The target was the nucleoside diphosphate kinase regulator from Planctomycetota.

Target sequence: MAAKKIQVTQVDHERLTRLIDSTRNVSTQDQAFLDKLRTELVRARIISSKRVKPDVVTMNSTIKLRDLDNGELHEYQLVYPQDADPENNKLSILAPVGTALLGFSVGDTVEWPVPAGLRHLKIEEIIYQPESAGDYTL

Starting nanobody, numbered sequentially along its chain: QVQLQESGGGLVQPGGSLRLSCAASGSKKPFPFMGWYRQPPGKQREWVATITSGGSASYADSVKGRFAISRDNAKNTVYLQMNDLKPEDTAVYYCNAMSLATNSWGQGTQVTVSS

Backbone model:
């Protein structure tokens, strides 16, 4: 269980809140992911885009995840649902692992429930963080 | 965009065998997890077996030793060999493919075990 409060930029917090509030007519499956995201946003530490450290996962960040159980490395960009493209490694914030990544830092381990148990994914590197690159208009 | 198509279900006598297949289309990458669930009449869907892209298989206790899961990554296809079938194995069998980004399900194939 990740008891740590996630860190979310004020811009991302506002945009994600609007996303949750404006999302209507979703399947029962997707409602659970929205509820999980809402819970994390309510308890989140809100920080400014200019003050967020470069090792924090923010929206539109590109990250390397290591599966600690088998050693596989995955590279994904965490995006809003309209930009999702699994074939090109663009992972929606609403995907099962997406809600587990936002606001954590390099070195943190997150959990991914799979049929045979629980997988542990380490955030190994942030390749691109918009805020560190000066991309405040994303 | 990911589509899963099951085949191989049917009616079989107790002690018999069936082989289920499920082909995935709409993705070029092998799924980290592929597997099978089943829904017996009047009951909730339950997990049966899972196999990783690396070939590591896991089974529910109720099917260990009777069922064997395998996959062909080049064809993006998962198989379930079901041996020594029992009436309690009667269910709709659903194919599942899971990645970090998606959790996809087939429409199901009926397996009926009766004398």
């Amino acid at each position: 269980m990740a008891a740590k409060k996630i860190q979310v930029t004020q811009v991302d917090h506002e945009r994600l809140t609007r996303l949750i509030d404006s999302t209507r007519n979703v399947s029962t499956q997707d409602q659970a992911f929205l509820d999980k995201l809402r819970t994390e946003l309510v308890r989140a530490r809100i920080i400014s885009s200019k003050r967020v450290k470069p090792d924090v996962v923010t929206m539109n960040s590109t990250i390397k995840l290591r599966d600690l159980d088998n050693g596989e490395l995955h590279e994904y960009q965490l995006v809003y649902p309209q930009d999702a493209d699994p074939e090109n490694n663009k992972l929606s914030i609403l995907a099962p692992v997406g809600t587990a990544l936002l606001g954590f830092s390099v070195g943190d381990t997150v959990e991914w429930p799979v049929p045979a148990g629980l997988r542990h994914l380490k955030i190994e590197e942030i390749i691109y963080q918009p805020e560190s690159a000066g991309d405040y208009t994303l | 965009q990911v589509q899963l198509q099951e085949s191989g279900g049917g009616l079989v006598q107790p002690g018999g065998s069936l082989r289920l297949s499920c082909a995935a289309s709409g993705s070029k990458k092998p799924f980290p997890f592929m597997g099978w669930y089943r829904q017996p009449p009047g009951k909730q869907r339950e997990w049966v077996a899972t196999i990783t892209s690396g070939g590591s298989a896991s089974y529910a206790d109720s099917v260990k030793g009777r069922f064997a899961i395998s996959r062909d990554n080049a064809k993006n296809t998962v198989y379930l060999q079901m041996n020594d079938l029992k009436p309690e194995d009667t269910a709709v069998y659903y194919c599942n493919a899971m990645s970090l980004a998606t959790n996809s399900w087939g429409q199901g194939t009926q397996v009926t075990v009766s004398s």

Every structure and binding outcome described here came from computation, not from measurement.

The first mutant changed the binder's L to P at position 100, in CDR3, and predicted affinity increased over the starting design. Leucine had rested against target H74, Y76, V97 and W112. Proline gave up H74, kept the others and added a hydrogen bond between its backbone and that of V97. Its ring restricts the backbone and may have held the loop in a shape suited to this largely hydrophobic patch. This mutant became the reference, the design on which further mutations were made and judged.

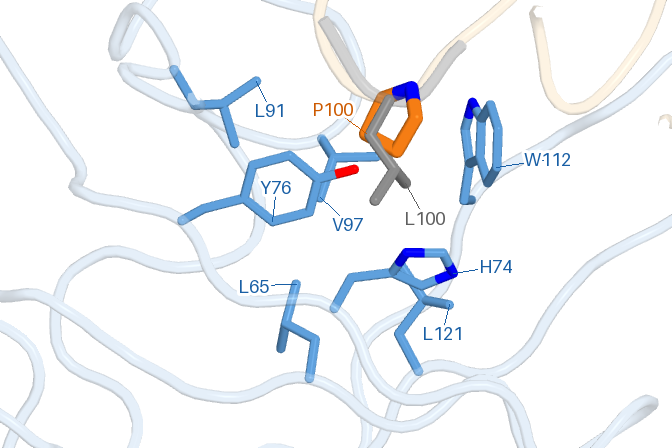
L (gray) to P (orange) at position 100, with target residues in blue, including H74, Y76, V97 and W112. Throughout, dashed lines are the polar contacts of just the one model drawn; the discussion ignores those that don't recur across predictions.

Changing M to E at position 98 together with A to S at position 101 was predicted to weaken binding greatly. Methionine had lain against target W112, V114 and P115, and alanine against target P86. Adding polarity beside these nonpolar groups may have been costly, but the mutant could not be placed reliably on the target, so its contacts were unknown. It was dropped.

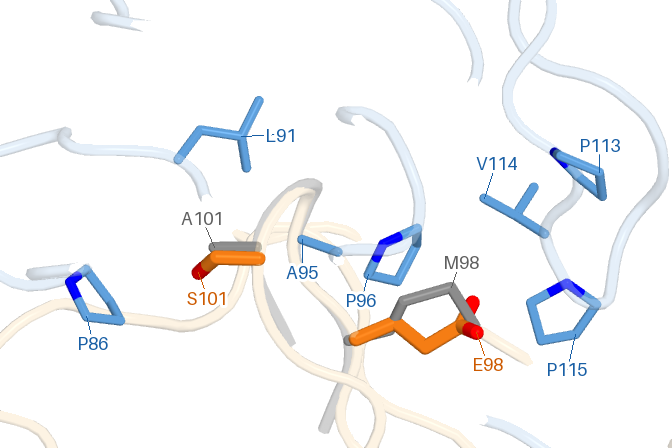
M to E at position 98 and A to S at position 101, with target P86, L91, V114 and P115.

With F to I at position 33 in CDR1 and S to R at position 53 in CDR2, predicted binding was stronger. Isoleucine kept phenylalanine's contacts with target W112 and V114 but not R119. Arginine formed a salt bridge with target E72, where serine had had no stable partner. Binder P32 also settled against target W112, and binder P100 reached target H74 and L121. The charge pair, the altered packing or both could have helped, and both mutations entered the reference.

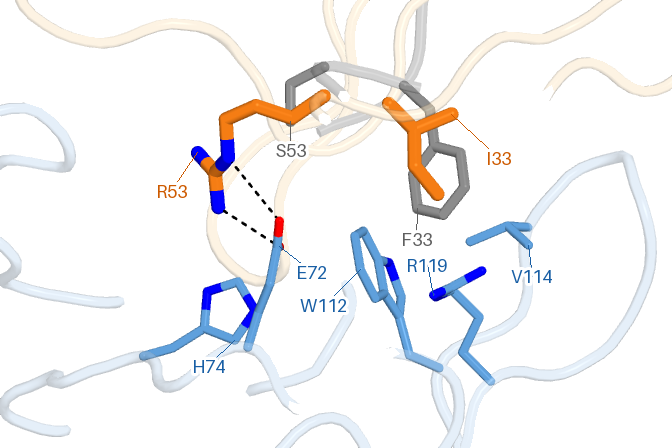
F to I at position 33 and S to R at position 53, with target E72, W112, V114 and R119.

Next came A to Y at position 101, for which predicted affinity was lower. In the reference, alanine touched target Y76 and L91. Tyrosine kept these, reached target P86 and hydrogen-bonded to target N89. However, binder S27 and K28 lost their hydrogen bonds to target E87, and binder P32 left target W112. The large ring seemed to gain local contacts at the expense of CDR1, and alanine was retained.

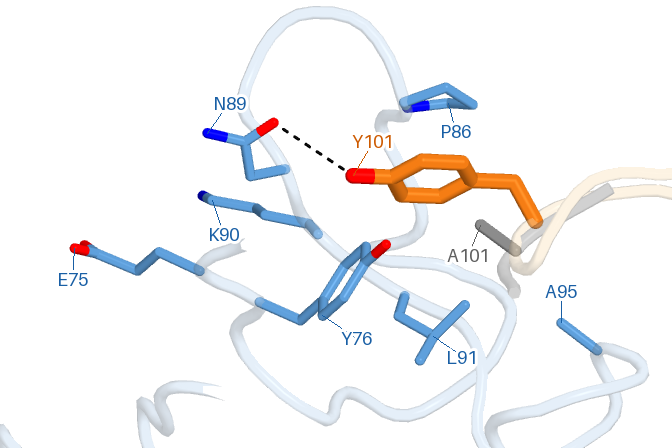
A to Y at position 101, with target Y76, P86, N89 and L91.

A mutant carrying S to D at position 99 and P to G at position 100 was expected to be a much weaker binder. Serine had only grazed target Y76, P96 and W112, while proline had supplied extensive packing and the backbone bond to target V97. No dependable bound structure emerged. Glycine's flexibility and missing side chain, or aspartate's charge near nonpolar groups, could have been responsible. Neither was kept.

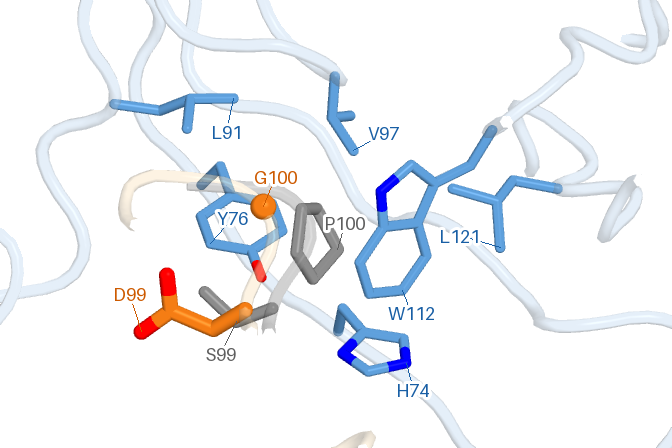
S to D at position 99 and P to G at position 100, with target Y76, V97 and W112.

The same sites were then changed from S to F at position 99 and from P to L at position 100, and predicted affinity decreased sharply. The binding arrangement was again uncertain. Leucine had already fared worse than proline but had allowed a defined interface, so phenylalanine may have added crowding near target Y76 and W112. The reference stood.

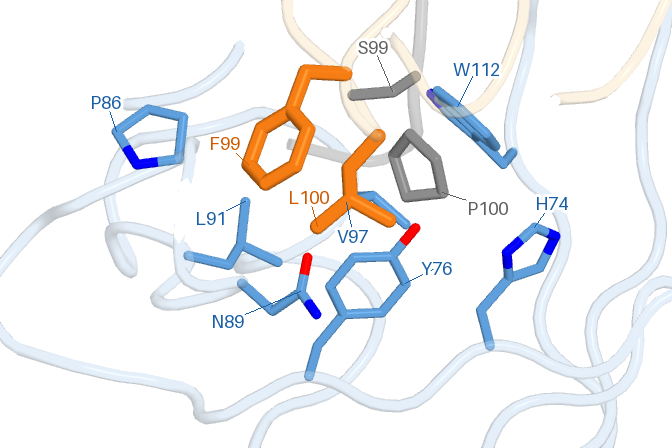
S to F at position 99 and P to L at position 100, with target Y76, L91, V97 and W112.

Pairing S to T at position 58, in CDR2, with S to G at position 99 made predicted binding far weaker. Threonine sat more firmly against target A116 than serine had. Glycine still skimmed target P96 and W112 but no longer Y76, and binder P100 lost target L121. These small shifts did not explain so large a decline, although glycine might have loosened the loop beside the proline. The pair was discarded.

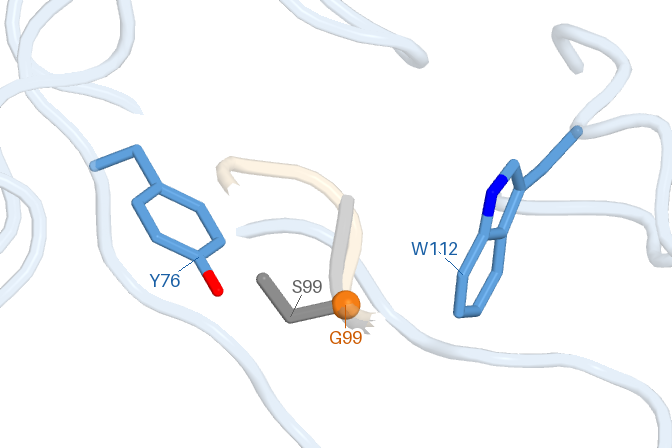
S to G at position 99, with target Y76 and W112.

For S to T at position 27 combined with P to K at position 100, predicted affinity was much lower. Serine, in CDR1, had hydrogen-bonded to target E87, and the mutant's placement was too doubtful to show whether threonine did so. A long, charged lysine seemed a poor match for proline's site among target Y76, V97 and W112, though its effect was not isolated. The reference was unchanged.

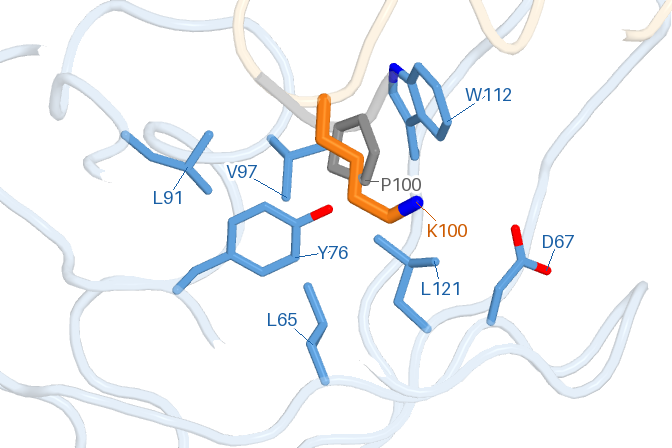
P to K at position 100, with target Y76, V97, W112 and L121.

Another mutant joined P to F at position 32 with P to K at position 100, and it was predicted to bind far more weakly. Binder P32, in CDR1, had leaned on target H74 and W112, both also touched by binder P100. Replacing both prolines may have disturbed this shared packing and relaxed both loops, but there was no trustworthy complex to confirm it. Both prolines stayed.

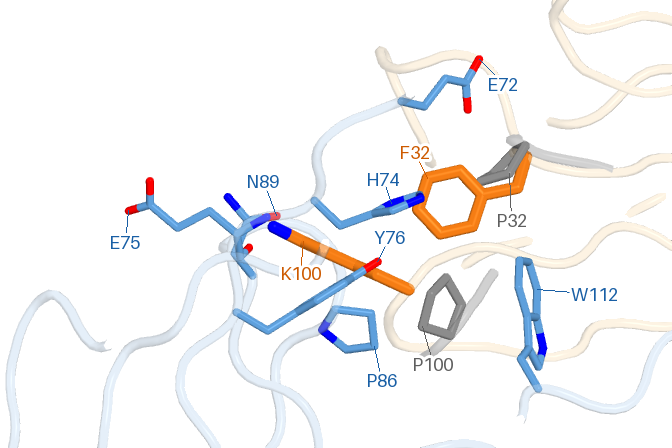
P to F at position 32 and P to K at position 100, laid onto the earlier design's pose, with target H74, Y76 and W112.

Predicted affinity decreased greatly with P to I at position 32 and A to L at position 101. Isoleucine held on to target W112 but lost H74. Leucine extended alanine's contacts with target Y76 and L91 to P86 and N89, while binder P100 lost target H74 and L121. As with tyrosine, bulk at position 101 came with losses elsewhere, although the change at position 32 could also have caused them. Neither mutation was carried forward.

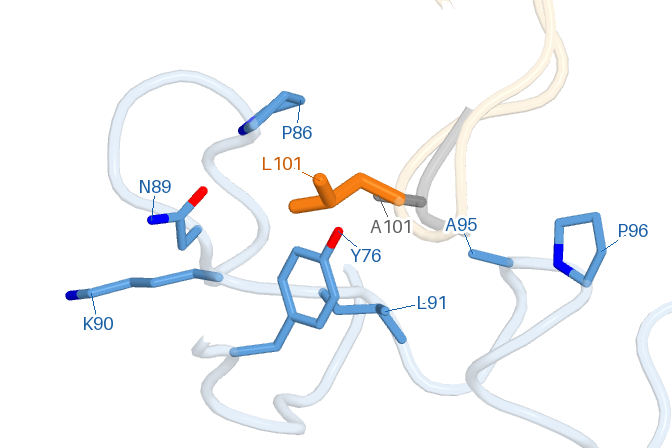
A to L at position 101, with target Y76, P86, N89 and L91.

Introducing G to Y at position 26 and T to V at position 102 left predicted binding about the same. Tyrosine, in CDR1, only brushed target E87, as glycine had. Valine, in CDR3, lay against target P86 like the similarly shaped threonine, which suggested that this contact did not need a hydroxyl group. The reference was kept.

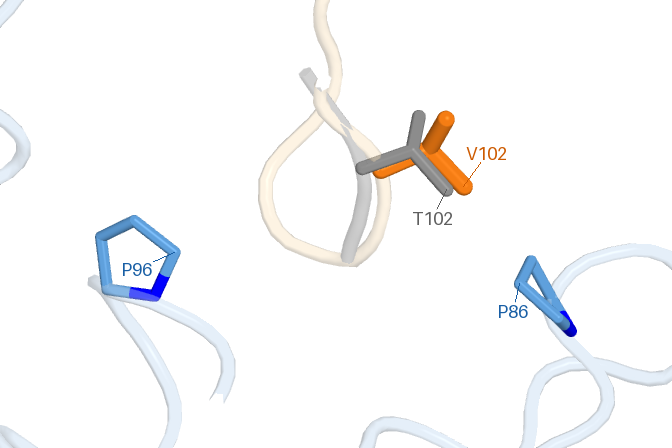
T to V at position 102, with target P86 and P96.

The CDR1 mutations G to K at position 26 and P to Q at position 30 were together predicted to strengthen binding. Lysine remained at the fringe of target E87, and neither residue at position 30 had a lasting target contact, but binder K29 now rested against E87. Extra positive charge near that glutamate, or a loop freed from proline's constraint, might have contributed. This mutant became the reference.

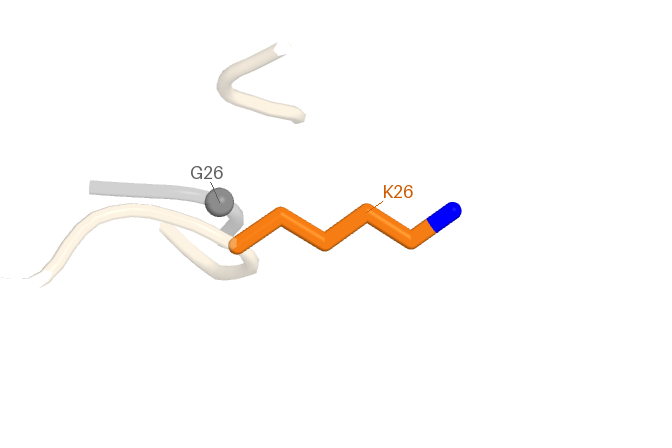
G to K at position 26, with no target residue near enough to be drawn.

On this background, M to E at position 98 and A to S at position 101 produced essentially no change in predicted affinity. Glutamate kept target V114 and P115 but lost W112, and serine matched alanine's contacts with target Y76 and L91. Binder I33 moved from target V114 to R119. In the binder's framework, Y37 gained a hydrogen bond to the backbone of target A116, and W47 shifted from target P115 to A116. Binder T50 also left P115. The pair was not adopted, but its earlier heavy penalty had vanished, showing how much an outcome can depend on the surrounding sequence.

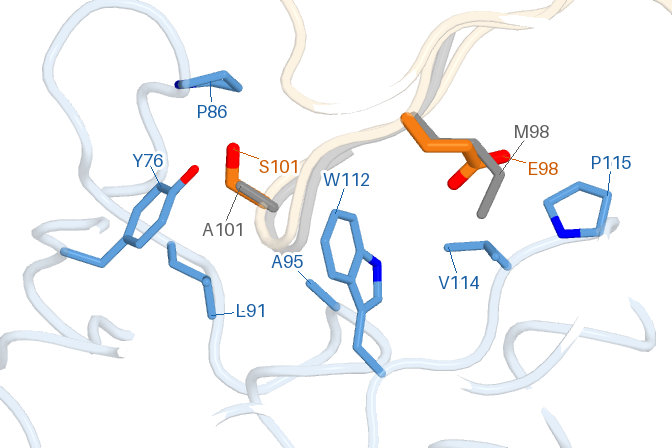
M to E at position 98 and A to S at position 101, with target Y76, L91, W112, V114 and P115.

When T to S at position 52 accompanied A to S at position 101, predicted binding was weaker. Position 52, in CDR2, lost its faint contact with target R119, while position 101 still touched target Y76 and L91. The contacts offered little explanation, and the mutant was set aside.

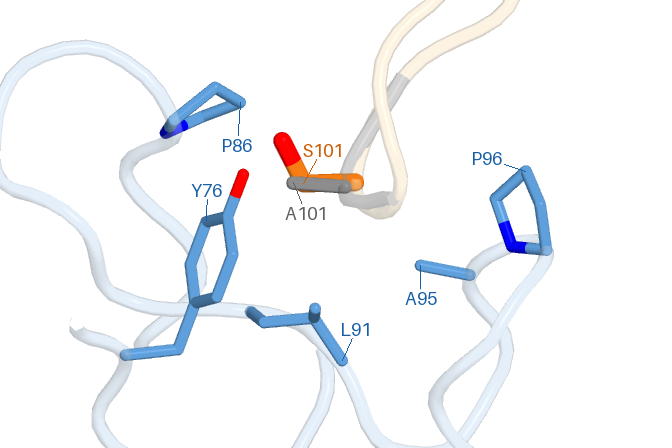
A to S at position 101, with target Y76, P86 and L91.

Combining T to S at position 52 with M to E at position 98 gave higher predicted affinity. Serine lightly touched target N70 and E72 instead of R119, and glutamate again kept target V114 and P115 without W112. The earlier rearrangement recurred around binder I33, W47 and T50, as did the hydrogen bond from binder Y37 to target A116. Glutamate was common to both rearranged mutants and probably drove that shift, though neither mutation was tested alone. Both entered the reference.

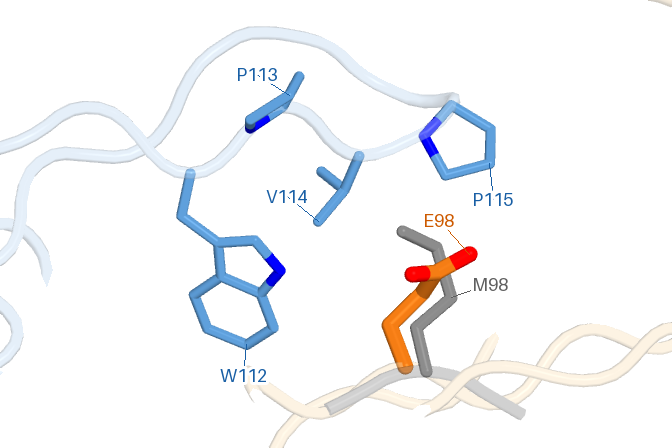
M to E at position 98, with target W112, P113, V114 and P115.

The mutant with K to N at position 28 and A to F at position 101 was expected to be a far weaker binder. Position 28 lost its backbone hydrogen bond to target E87. Phenylalanine added target N89 to alanine's Y76, P86 and L91, but binder T102 lost P86. Binder R53 traded its salt bridge with target E72 for a hydrogen bond to H74, and binder P100 exchanged target H74 for L91. A large residue at position 101 may again have displaced its neighbours, and the reference stood.

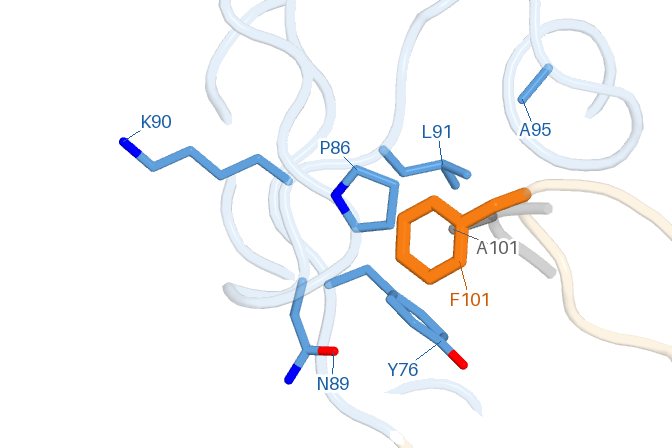
A to F at position 101, with target Y76, P86, N89 and L91.

After T to I at position 102, predicted affinity was roughly unchanged. Isoleucine met target P86 just as threonine and valine had, so its extra nonpolar surface apparently found little more to cover. Threonine was retained.

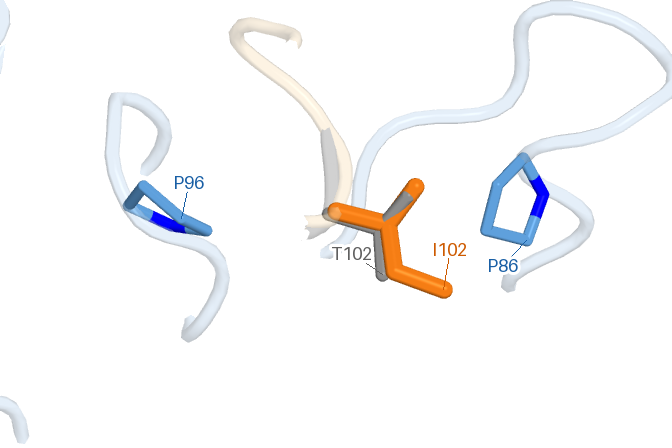
T to I at position 102, with target P86 and P96.

The next mutant combined K to I at position 28, K to H at position 29, R to S at position 53 and A to S at position 101, and predicted affinity increased. Binder positions 27, 28 and 29 gave up their interactions with target E87, which binder Q30 now touched. Binder S53 replaced the salt bridge to target E72 with a hydrogen bond. Binder S101 kept target P86 but released Y76 and L91, binder P100 gained target L91 while losing H74, and binder E98 reached target W112. The smaller side chains may have let CDR3 seat better, but no single mutation could be credited. All were kept.

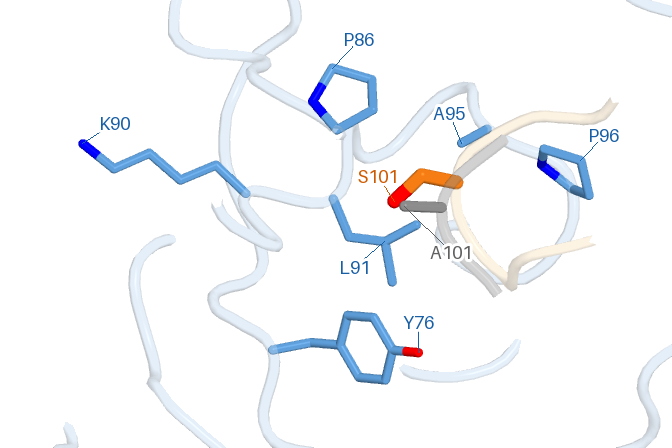
A to S at position 101, with target Y76, P86 and L91.

That mutant was the best design overall, with a confidently modelled interface and predicted binding much stronger than at the start.

Final sequence: QVQLQESGGGLVQPGGSLRLSCAASKSIHQFPIMGWYRQPPGKQREWVATISSGGSASYADSVKGRFAISRDNAKNTVYLQMNDLKPEDTAVYYCNAESPSTNSWGQGTQVTVSS

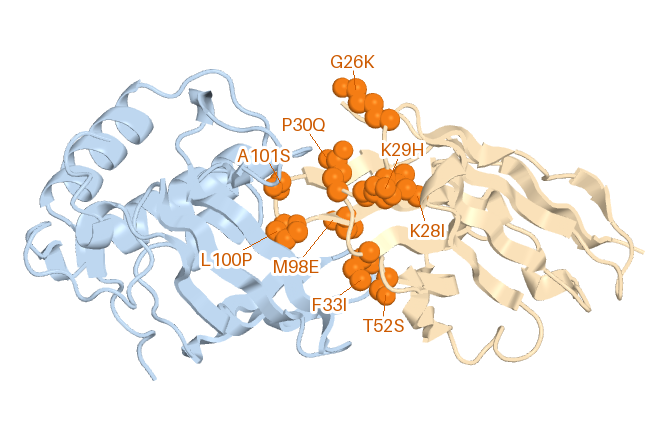
The whole final complex, with the target in pale blue, the binder in pale orange and the side chains that differ from the start as orange spheres.

The predictions favored a binder centred on proline at position 100, lodged against target Y76, L91, V97 and W112 and bonded to the V97 backbone. This was the only gain traced to a single mutation. Beside it, compact nonpolar residues, binder P32 and I33, covered target W112. Binder E98 lay along target W112, V114 and P115, presumably using the nonpolar stem of its side chain, and was acceptable only in the later backgrounds. The aromatic framework residues Y37, W47 and W105 held the target's P115 and A116 loop.

Toward the edges, the favored design used small polar residues, with binder S52, S53 and the G54 backbone hydrogen-bonding to target E72, so a salt bridge there was not required. Binder Q30 met target P86 and E87, and position 102 accepted threonine, valine or isoleucine against P86. Position 101 was best kept small, as alanine or, in a suitable background, serine.

The predictions disfavored every mutant that replaced binder P100, S99 or P32, although those changes always came in pairs. They also disfavored every mutant with tyrosine, leucine or phenylalanine at position 101, where added local contacts were accompanied by losses elsewhere in the interface.